# Reading a minibinder's interface with a Vibrio Sce7726 family protein

A lysine juts from a helix of our target, a Sce7726 family protein from Vibrio, offering both a charged tip and a greasy stem. The starting design, a 74-residue minibinder, sets its first helix against this lysine and its third against a neighbouring, more hydrophobic surface. Every structure and outcome here comes from computer modelling, and none is confirmed by experiment.

Target: MSKSYNQNESDYKLLLIEHLLETSPNTPFATEVPFAFSKRRADLVIVETGCTHAIEIKSDVDNTYSLVEQLVDYQKSFNKVSVLISEKHIGILPNIPKNIGVLIYVNGKIRQRRKAKARRQLDKLIALDLLLTQDLSSLSTIKSNRVDMIKELAKKLTFSEVNELAYNSVSEKVIPVFTLFRKELGKKISAHDLEVLAMRTITAFL

Starting binder: MTAKERYKRLVENAQEILRETMKEQPLSKKERKEFDKAIADLEKLRNIVEATEDEKTYKRVKVEVAQILIRLLR

Predicted structure:
Amino acid sequence: MSKSYNQNESDYKLLLIEHLLETSPNTPFATEVPFAFSKRRADLVIVETGCTHAIEIKSDVDNTYSLVEQLVDYQKSFNKVSVLISEKHIGILPNIPKNIGVLIYVNGKIRQRRKAKARRQLDKLIALDLLLTQDLSSLSTIKSNRVDMIKELAKKLTFSEVNELAYNSVSEKVIPVFTLFRKELGKKISAHDLEVLAMRTITAFL
Amino acid sequence: MTAKERYKRLVENAQEILRETMKEQPLSKKERKEFDKAIADLEKLRNIVEATEDEKTYKRVKVEVAQILIRLLR
């Protein structure tokens, strides 16, 4: 069979997960992480030491029409942002902001083309949405409206404090999910294992 | 492996994570009671999985399992 460029986002997600388990086996991650008032969903989020790192996936079958807009939105919530692209998308590299990391799938392997640069000054309003409502309530004088609690805290807290709160909230959600994934994981990653990593349904009820 | 068996194992693995945490960490008497209750709540979820063939129910059980772990392991 001749080589074709028909691998989809789910295929790329699996490749990325395998890559991370090989290169960084003890670094927690989860997939499909909601952010920006649930208007966006990060394909994968890694919890590094003191730093969140979100990765967008653009597979063989994806277009890159809105990629820069998506990456700008990621930067509001996460310290590091990278994109994993198909080799067919290499031509877009000049359009990707220099602080955004680039991973390329080529010749059956994921290779780092450029490291992500960490930023600790998140958008306060957007990043505070990463917190659980109960944590917002414990910090806020307003107890009944989530959006108003976020607005109050954005006025009161420094960028450094918001960054720490956002990091802790992402960690507290990702680490338990990753721990369960690792405990269930056999020699091969199954569709069930991918579902365990997916935060989309879990955070809808938190 | 059947879907029922996969989700029963998911619940069992969550119980094991909590039990291992209880062995490895110094927990107060109050915290130990919270872990014991969470393990019991997980047992109820395992029984729910056993009692049905409905995969929508299995997915709800997964959500509740993850939420228990997030609450207890923070």

That lysine is the target's K183. All the target residues we discuss are numbered above 100, and all mutations are in the binder. Each variant is compared with the baseline, the best design so far.

## The middle of helix 3

Binder A66 rests against target I202. What does A66→K do?

Prediction: The variant is a better predicted binder and becomes the baseline. K66 keeps I202, reaches V177 and V196, and hydrogen-bonds to the backbone of E195, V196 and A198, while binder L10 loses a backbone hydrogen bond to E184. The long side chain probably fills space that alanine leaves empty.

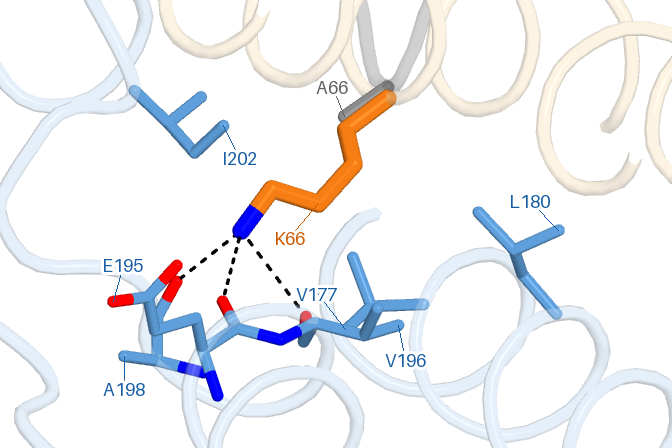
A66→K near target V177, E195, V196, A198 and I202, with the old side chain gray, the new one orange and target residues blue. In every panel, a dashed line is a polar contact in that particular model; the text counts only contacts that most of the models share.

## Along helix 1

Binder E20 forms a salt bridge with target K183. What follows from E20→R?

Prediction: It scores far below the baseline, and the binder cannot be placed reliably. Putting a positive charge beside the lysine likely turns attraction into repulsion.

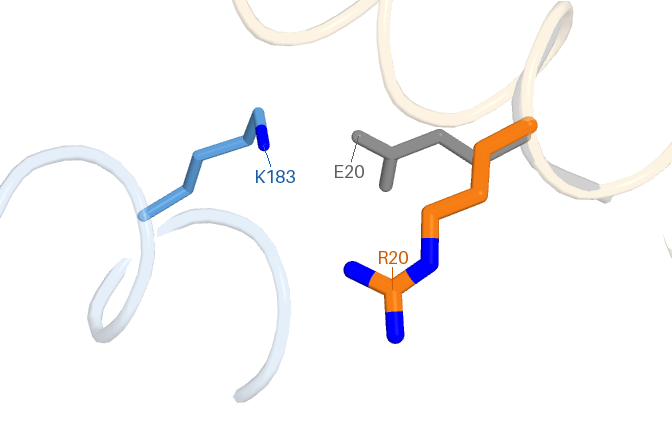
E20→R beside target K183, laid onto the earlier design's pose.

Binder L10 lies against target L180 and E184. How does L10→R fare?

Prediction: It is expected to reduce affinity sharply, and no trustworthy complex emerges. Arginine could in principle pair with E184, but burying its charge beside L180 may cost more than that would repay.

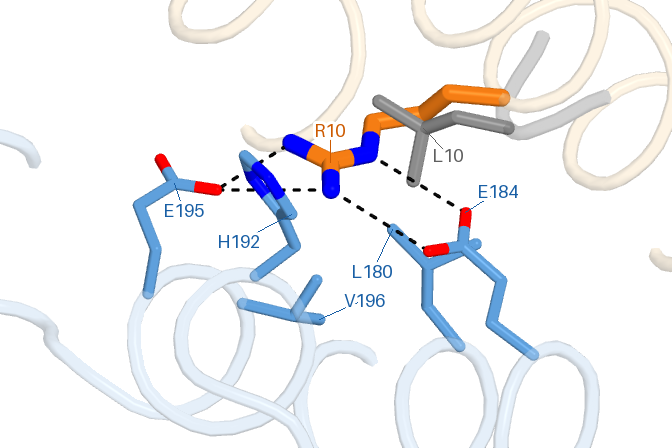
L10→R with target L180, E184, H192 and V196.

Binder R6 leans on target H192. What if we reverse its charge with R6→E?

Prediction: This is a far poorer predicted binder. E6 still touches H192, binder L10 regains its hydrogen bond, and binder I70 meets L206, so the contacts do not explain the drop. One possibility is that an acid is unwelcome on a surface already carrying E184 and E195.

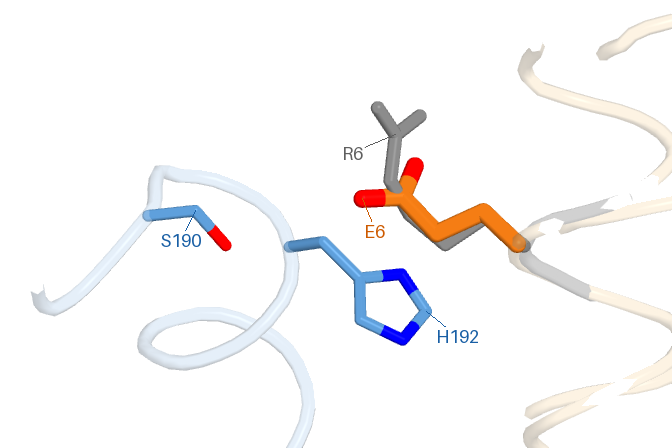
R6→E near target S190 and H192.

## Helix 3 and the binder's tail

Binder K66 touches target V177, V196 and I202 and bonds to the nearby backbone. What happens with K66→L?

Prediction: It scores about level with the baseline, so lysine stays. L66 gives up the hydrogen bonds but contacts V177, L180 and I202, while binder L10 and K62 gain hydrogen bonds to the target. Hydrophobic filling, perhaps helped by those shifts, seems able to stand in for lysine's bonds.

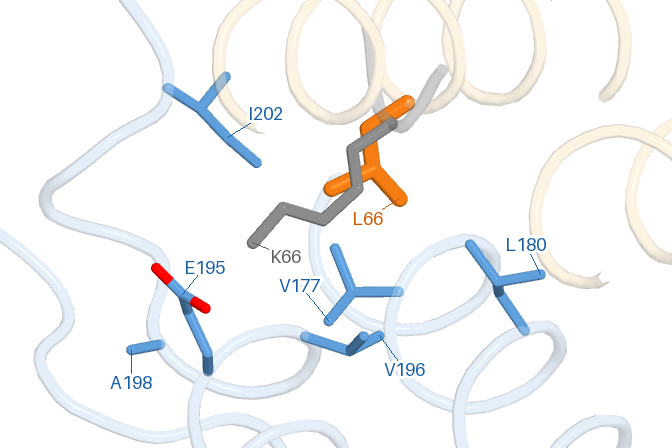
K66→L among target V177, L180, V196 and I202.

The binder's terminal R74 forms salt bridges with target D135 and E172. What do you expect of R74→A?

Prediction: The mutation is predicted to weaken binding. Alanine still touches E172, but the salt bridges disappear, suggesting that charge pairing helps secure this end.

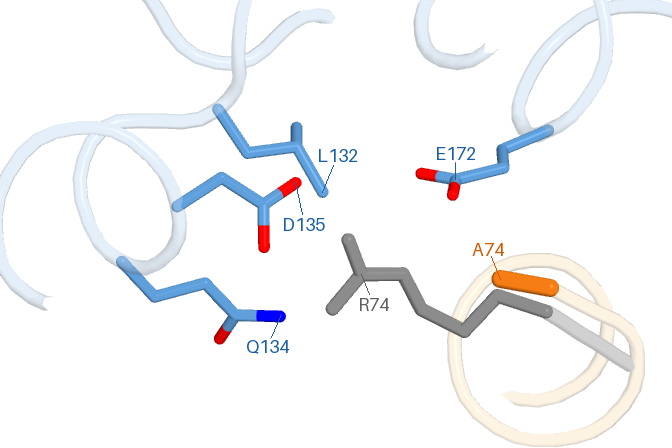
R74→A beside target D135 and E172.

Binder I70 nestles against target K173 and P176. Where does I70→M land?

Prediction: It scores far below the baseline. Methionine touches the same residues, and only binder R74's packing against E172 is lost, which hardly explains so large an effect. The site may prefer isoleucine's compact, branched shape to a flexible chain.

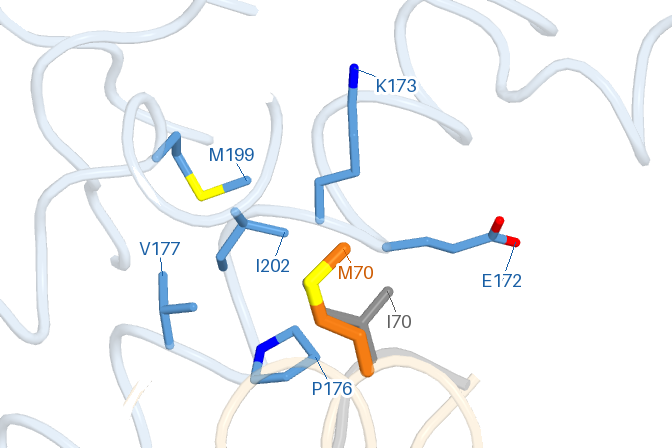
I70→M with target E172, K173, P176 and I202.

## Helix 1 at H192 and K183

Binder R6 lies against target H192. What about a hydrophobic side chain there, R6→L?

Prediction: Binding is predicted to weaken greatly, and the binder's placement becomes uncertain. Leucine may be too short or too nonpolar for this spot.

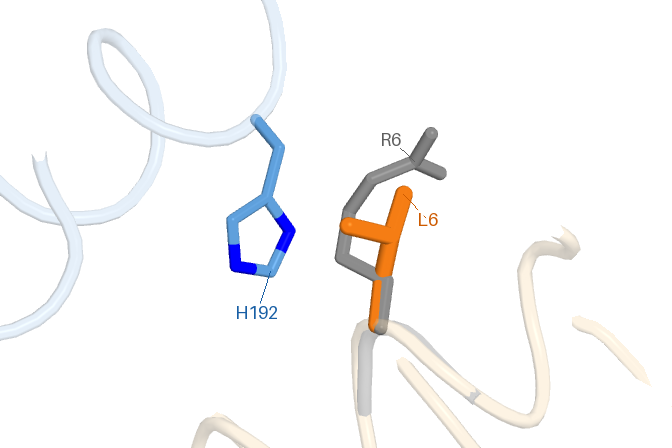
R6→L beside target H192, laid onto the earlier design's pose.

Binder I17 contacts target T179, L180 and K183. What comes of swapping it for its isomer, I17→L?

Prediction: The variant is a poorer predicted binder. Leucine keeps the same partners, and binder V63 gains contact with T201. The contacts offer no explanation, though moving the side chain's branch point may loosen the fit.

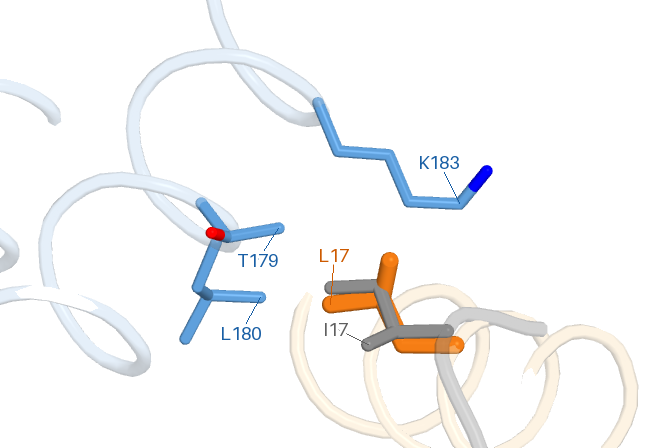
I17→L against target T179, L180 and K183.

Binder E16 both lies along target K183 and pairs with its charge. How does E16→L compare?

Prediction: It is expected to reduce affinity greatly, with no dependable binding arrangement. Leucine could cover the lysine's stem but cannot pair with its tip, so the salt bridge is probably what counts.

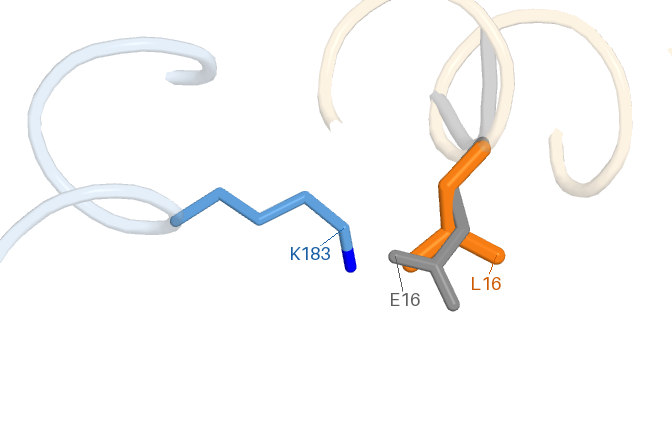
E16→L beside target K183, laid onto the earlier design's pose.

## Helix 3 at T201 and L180

Binder V63 only grazes target T201 and I202. What does the longer side chain of V63→R bring?

Prediction: It scores below the baseline, although arginine does settle against T201. With no salt bridge formed, that contact may not repay the cost of confining a flexible, charged residue.

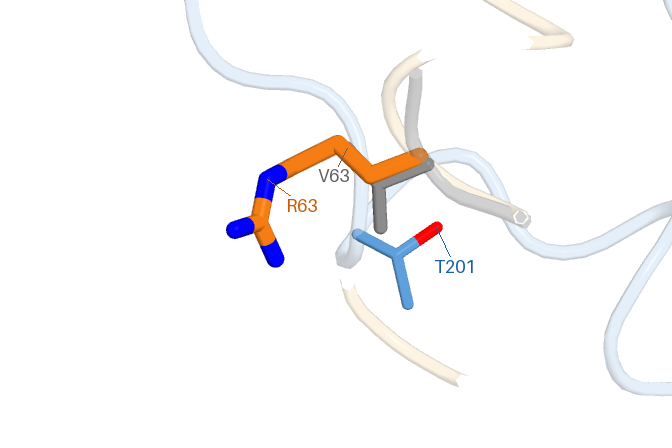
V63→R near target T201.

Binder L69 meets target L180, leucine against leucine. What is the effect of L69→W?

Prediction: The result is a far poorer predicted binder that finds no convincing position on the target. The large ring probably crowds a closely fitted part of the interface.

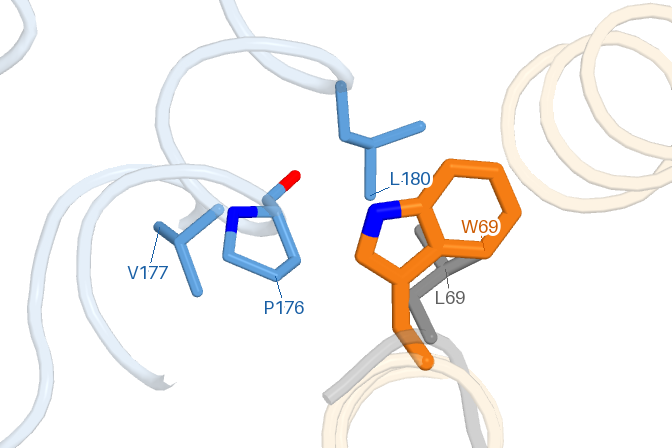
L69→W near target P176, V177 and L180, laid onto the earlier design's pose.

## Around H192 and E195

Binder Y7 sits against target H192. What happens when Y7→L removes its ring?

Prediction: Expected affinity is about unchanged, and tyrosine stays. L7 makes no lasting target contact, but binder R6 hydrogen-bonds to S190, L10 reaches V196, and V63 meets T201. Either the ring contributes little or these adjustments offset its loss.

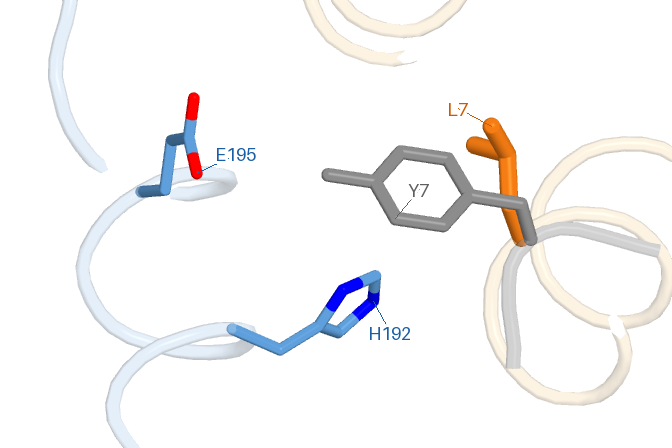
Y7→L near target H192 and E195.

Binder K62 hydrogen-bonds to target H192 and lies against E195, forming a salt bridge with it. How does K62→L fare?

Prediction: It is expected to enhance affinity, and L62 joins K66 in the baseline. Leucine rests on E195 and V196, while binder V63 gains contact with T201, and Q67 and I70 with L206. An exposed salt bridge competes with water and is often worth little, so nonpolar contact may seat helix 3 better.

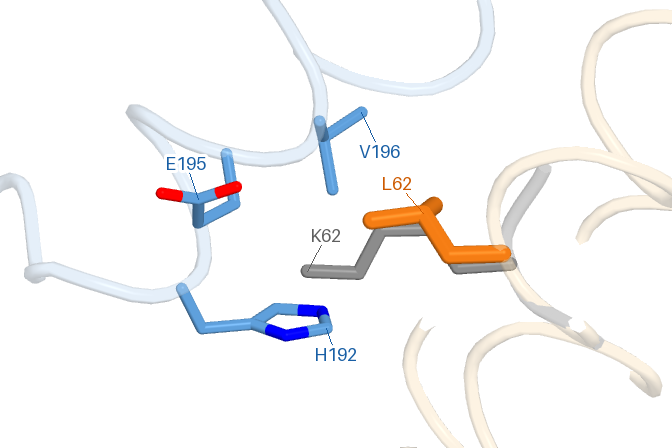
K62→L with target H192, E195 and V196.

## The surface around P176 and V177

Binder K66 now touches target V177 and I202 and still bonds to the backbone of E195, V196 and A198. What does K66→F do?

Prediction: It scores far below the baseline. Phenylalanine contacts V177, L180, V196 and I202, but the hydrogen bonds vanish. Among other shifts, binder L62 trades E195 and V196 for T201, and I70 loses L206. Since leucine is tolerated on the earlier baseline without those bonds, the ring's rigid bulk is the likelier cause.

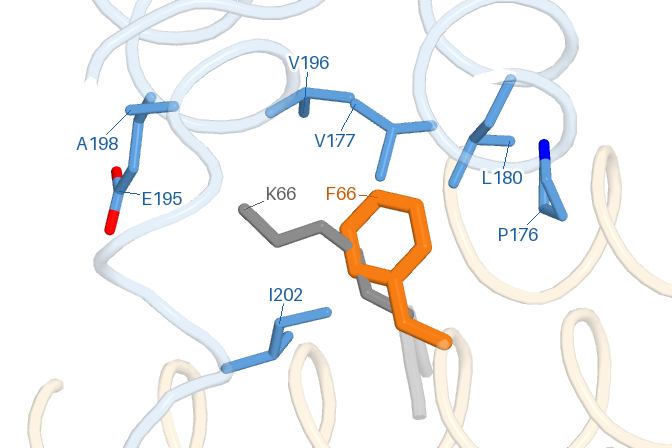
K66→F among target V177, L180, V196 and I202.

Binder L69 still has target L180 as its partner. What would you guess for L69→Y?

Prediction: It is predicted to weaken binding greatly. Tyrosine touches P176 instead of L180, and binder I70 loses L206. As with tryptophan, an aromatic ring seems too large for the space leucine occupies.

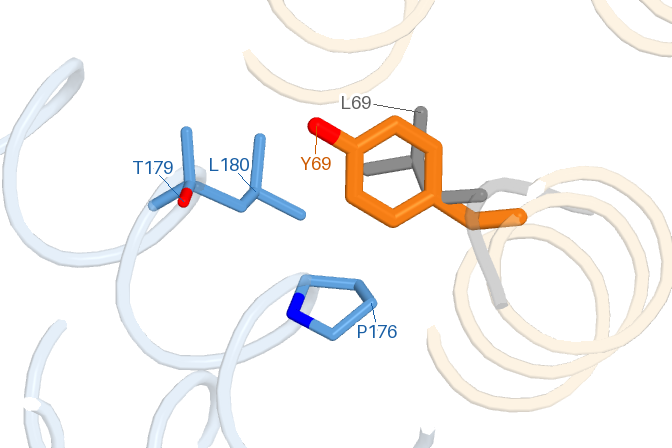
L69→Y near target P176, T179 and L180.

Binder I70 now spans target K173, P176 and L206. Where does I70→W leave us?

Prediction: We get a far poorer predicted binder. Tryptophan keeps only K173, and although binder K66 regains V196, Q67 loses L206 and R74 no longer packs against E172. Together with methionine, this suggests that shape matters here beyond being hydrophobic.

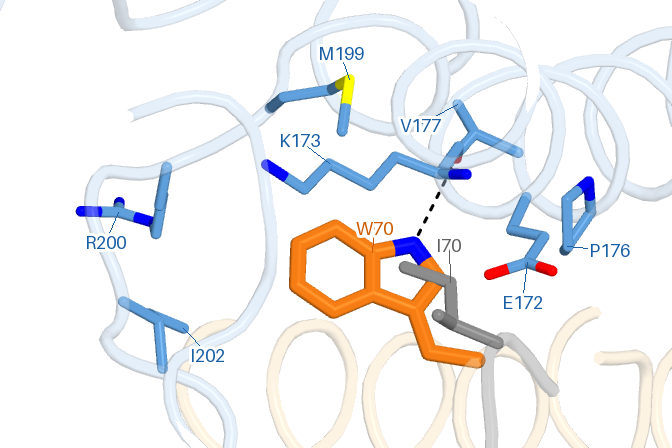
I70→W with target E172, K173, P176 and I202.

## Helix 1 beside H192

Binder R6 remains against target H192. How does the neutral, polar R6→Q compare?

Prediction: It scores about the same as the baseline, which keeps arginine. Glutamine preserves the H192 contact, so positive charge appears dispensable. Given the glutamate and leucine results on the earlier baseline, the position seems to want a polar side chain that is not acidic.

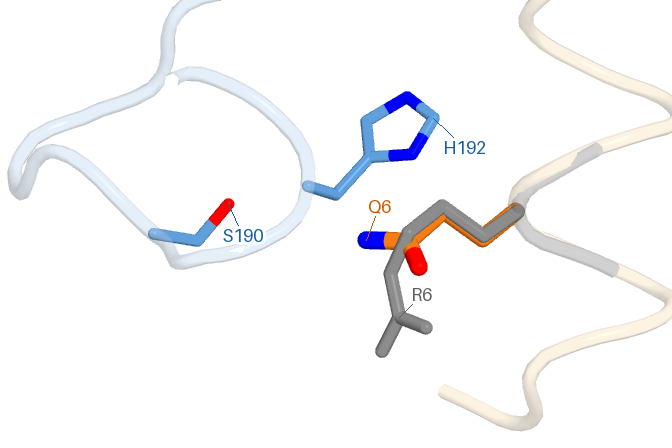
R6→Q near target S190 and H192.

## The whole interface

The best design overall is K62→L + A66→K. It is a far better predicted binder than the start, and its interface is modelled with confidence.

Final binder: MTAKERYKRLVENAQEILRETMKEQPLSKKERKEFDKAIADLEKLRNIVEATEDEKTYKRVLVEVKQILIRLLR

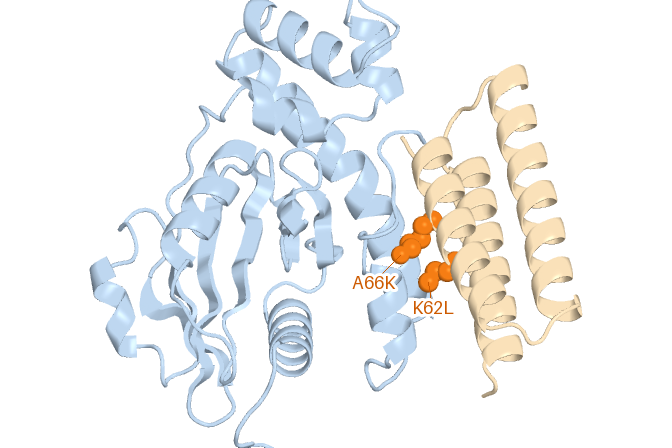
The final complex, with the target pale blue, the binder pale orange and the mutated side chains L62 and K66 as orange spheres.

So what does this target want? On binder helix 3, the predictions favor leucine at 62 against target E195 and V196, and a side chain at 66 that reaches V177 and I202. Lysine does this while bonding to the backbone, and leucine does about as well when tried alongside K62. They also favor leucine at 69 against L180, isoleucine at 70 against K173, P176 and L206, and a terminal arginine paired with D135 and E172.

On helix 1, they favor glutamates at 16 and 20 for target K183, leucine at 10 and isoleucine at 17 around L180, and arginine or glutamine at 6 beside H192. Position 7 can do without its ring.

The predictions argue against aromatic bulk at 66, 69 and 70, arginine at 10, 20 and 63, glutamate or leucine at 6, and removing the charge at 16 or 74. Even mild swaps of the isoleucines at 17 and 70 are expected to reduce affinity, so those side chains need to match the surface in shape as well as chemistry.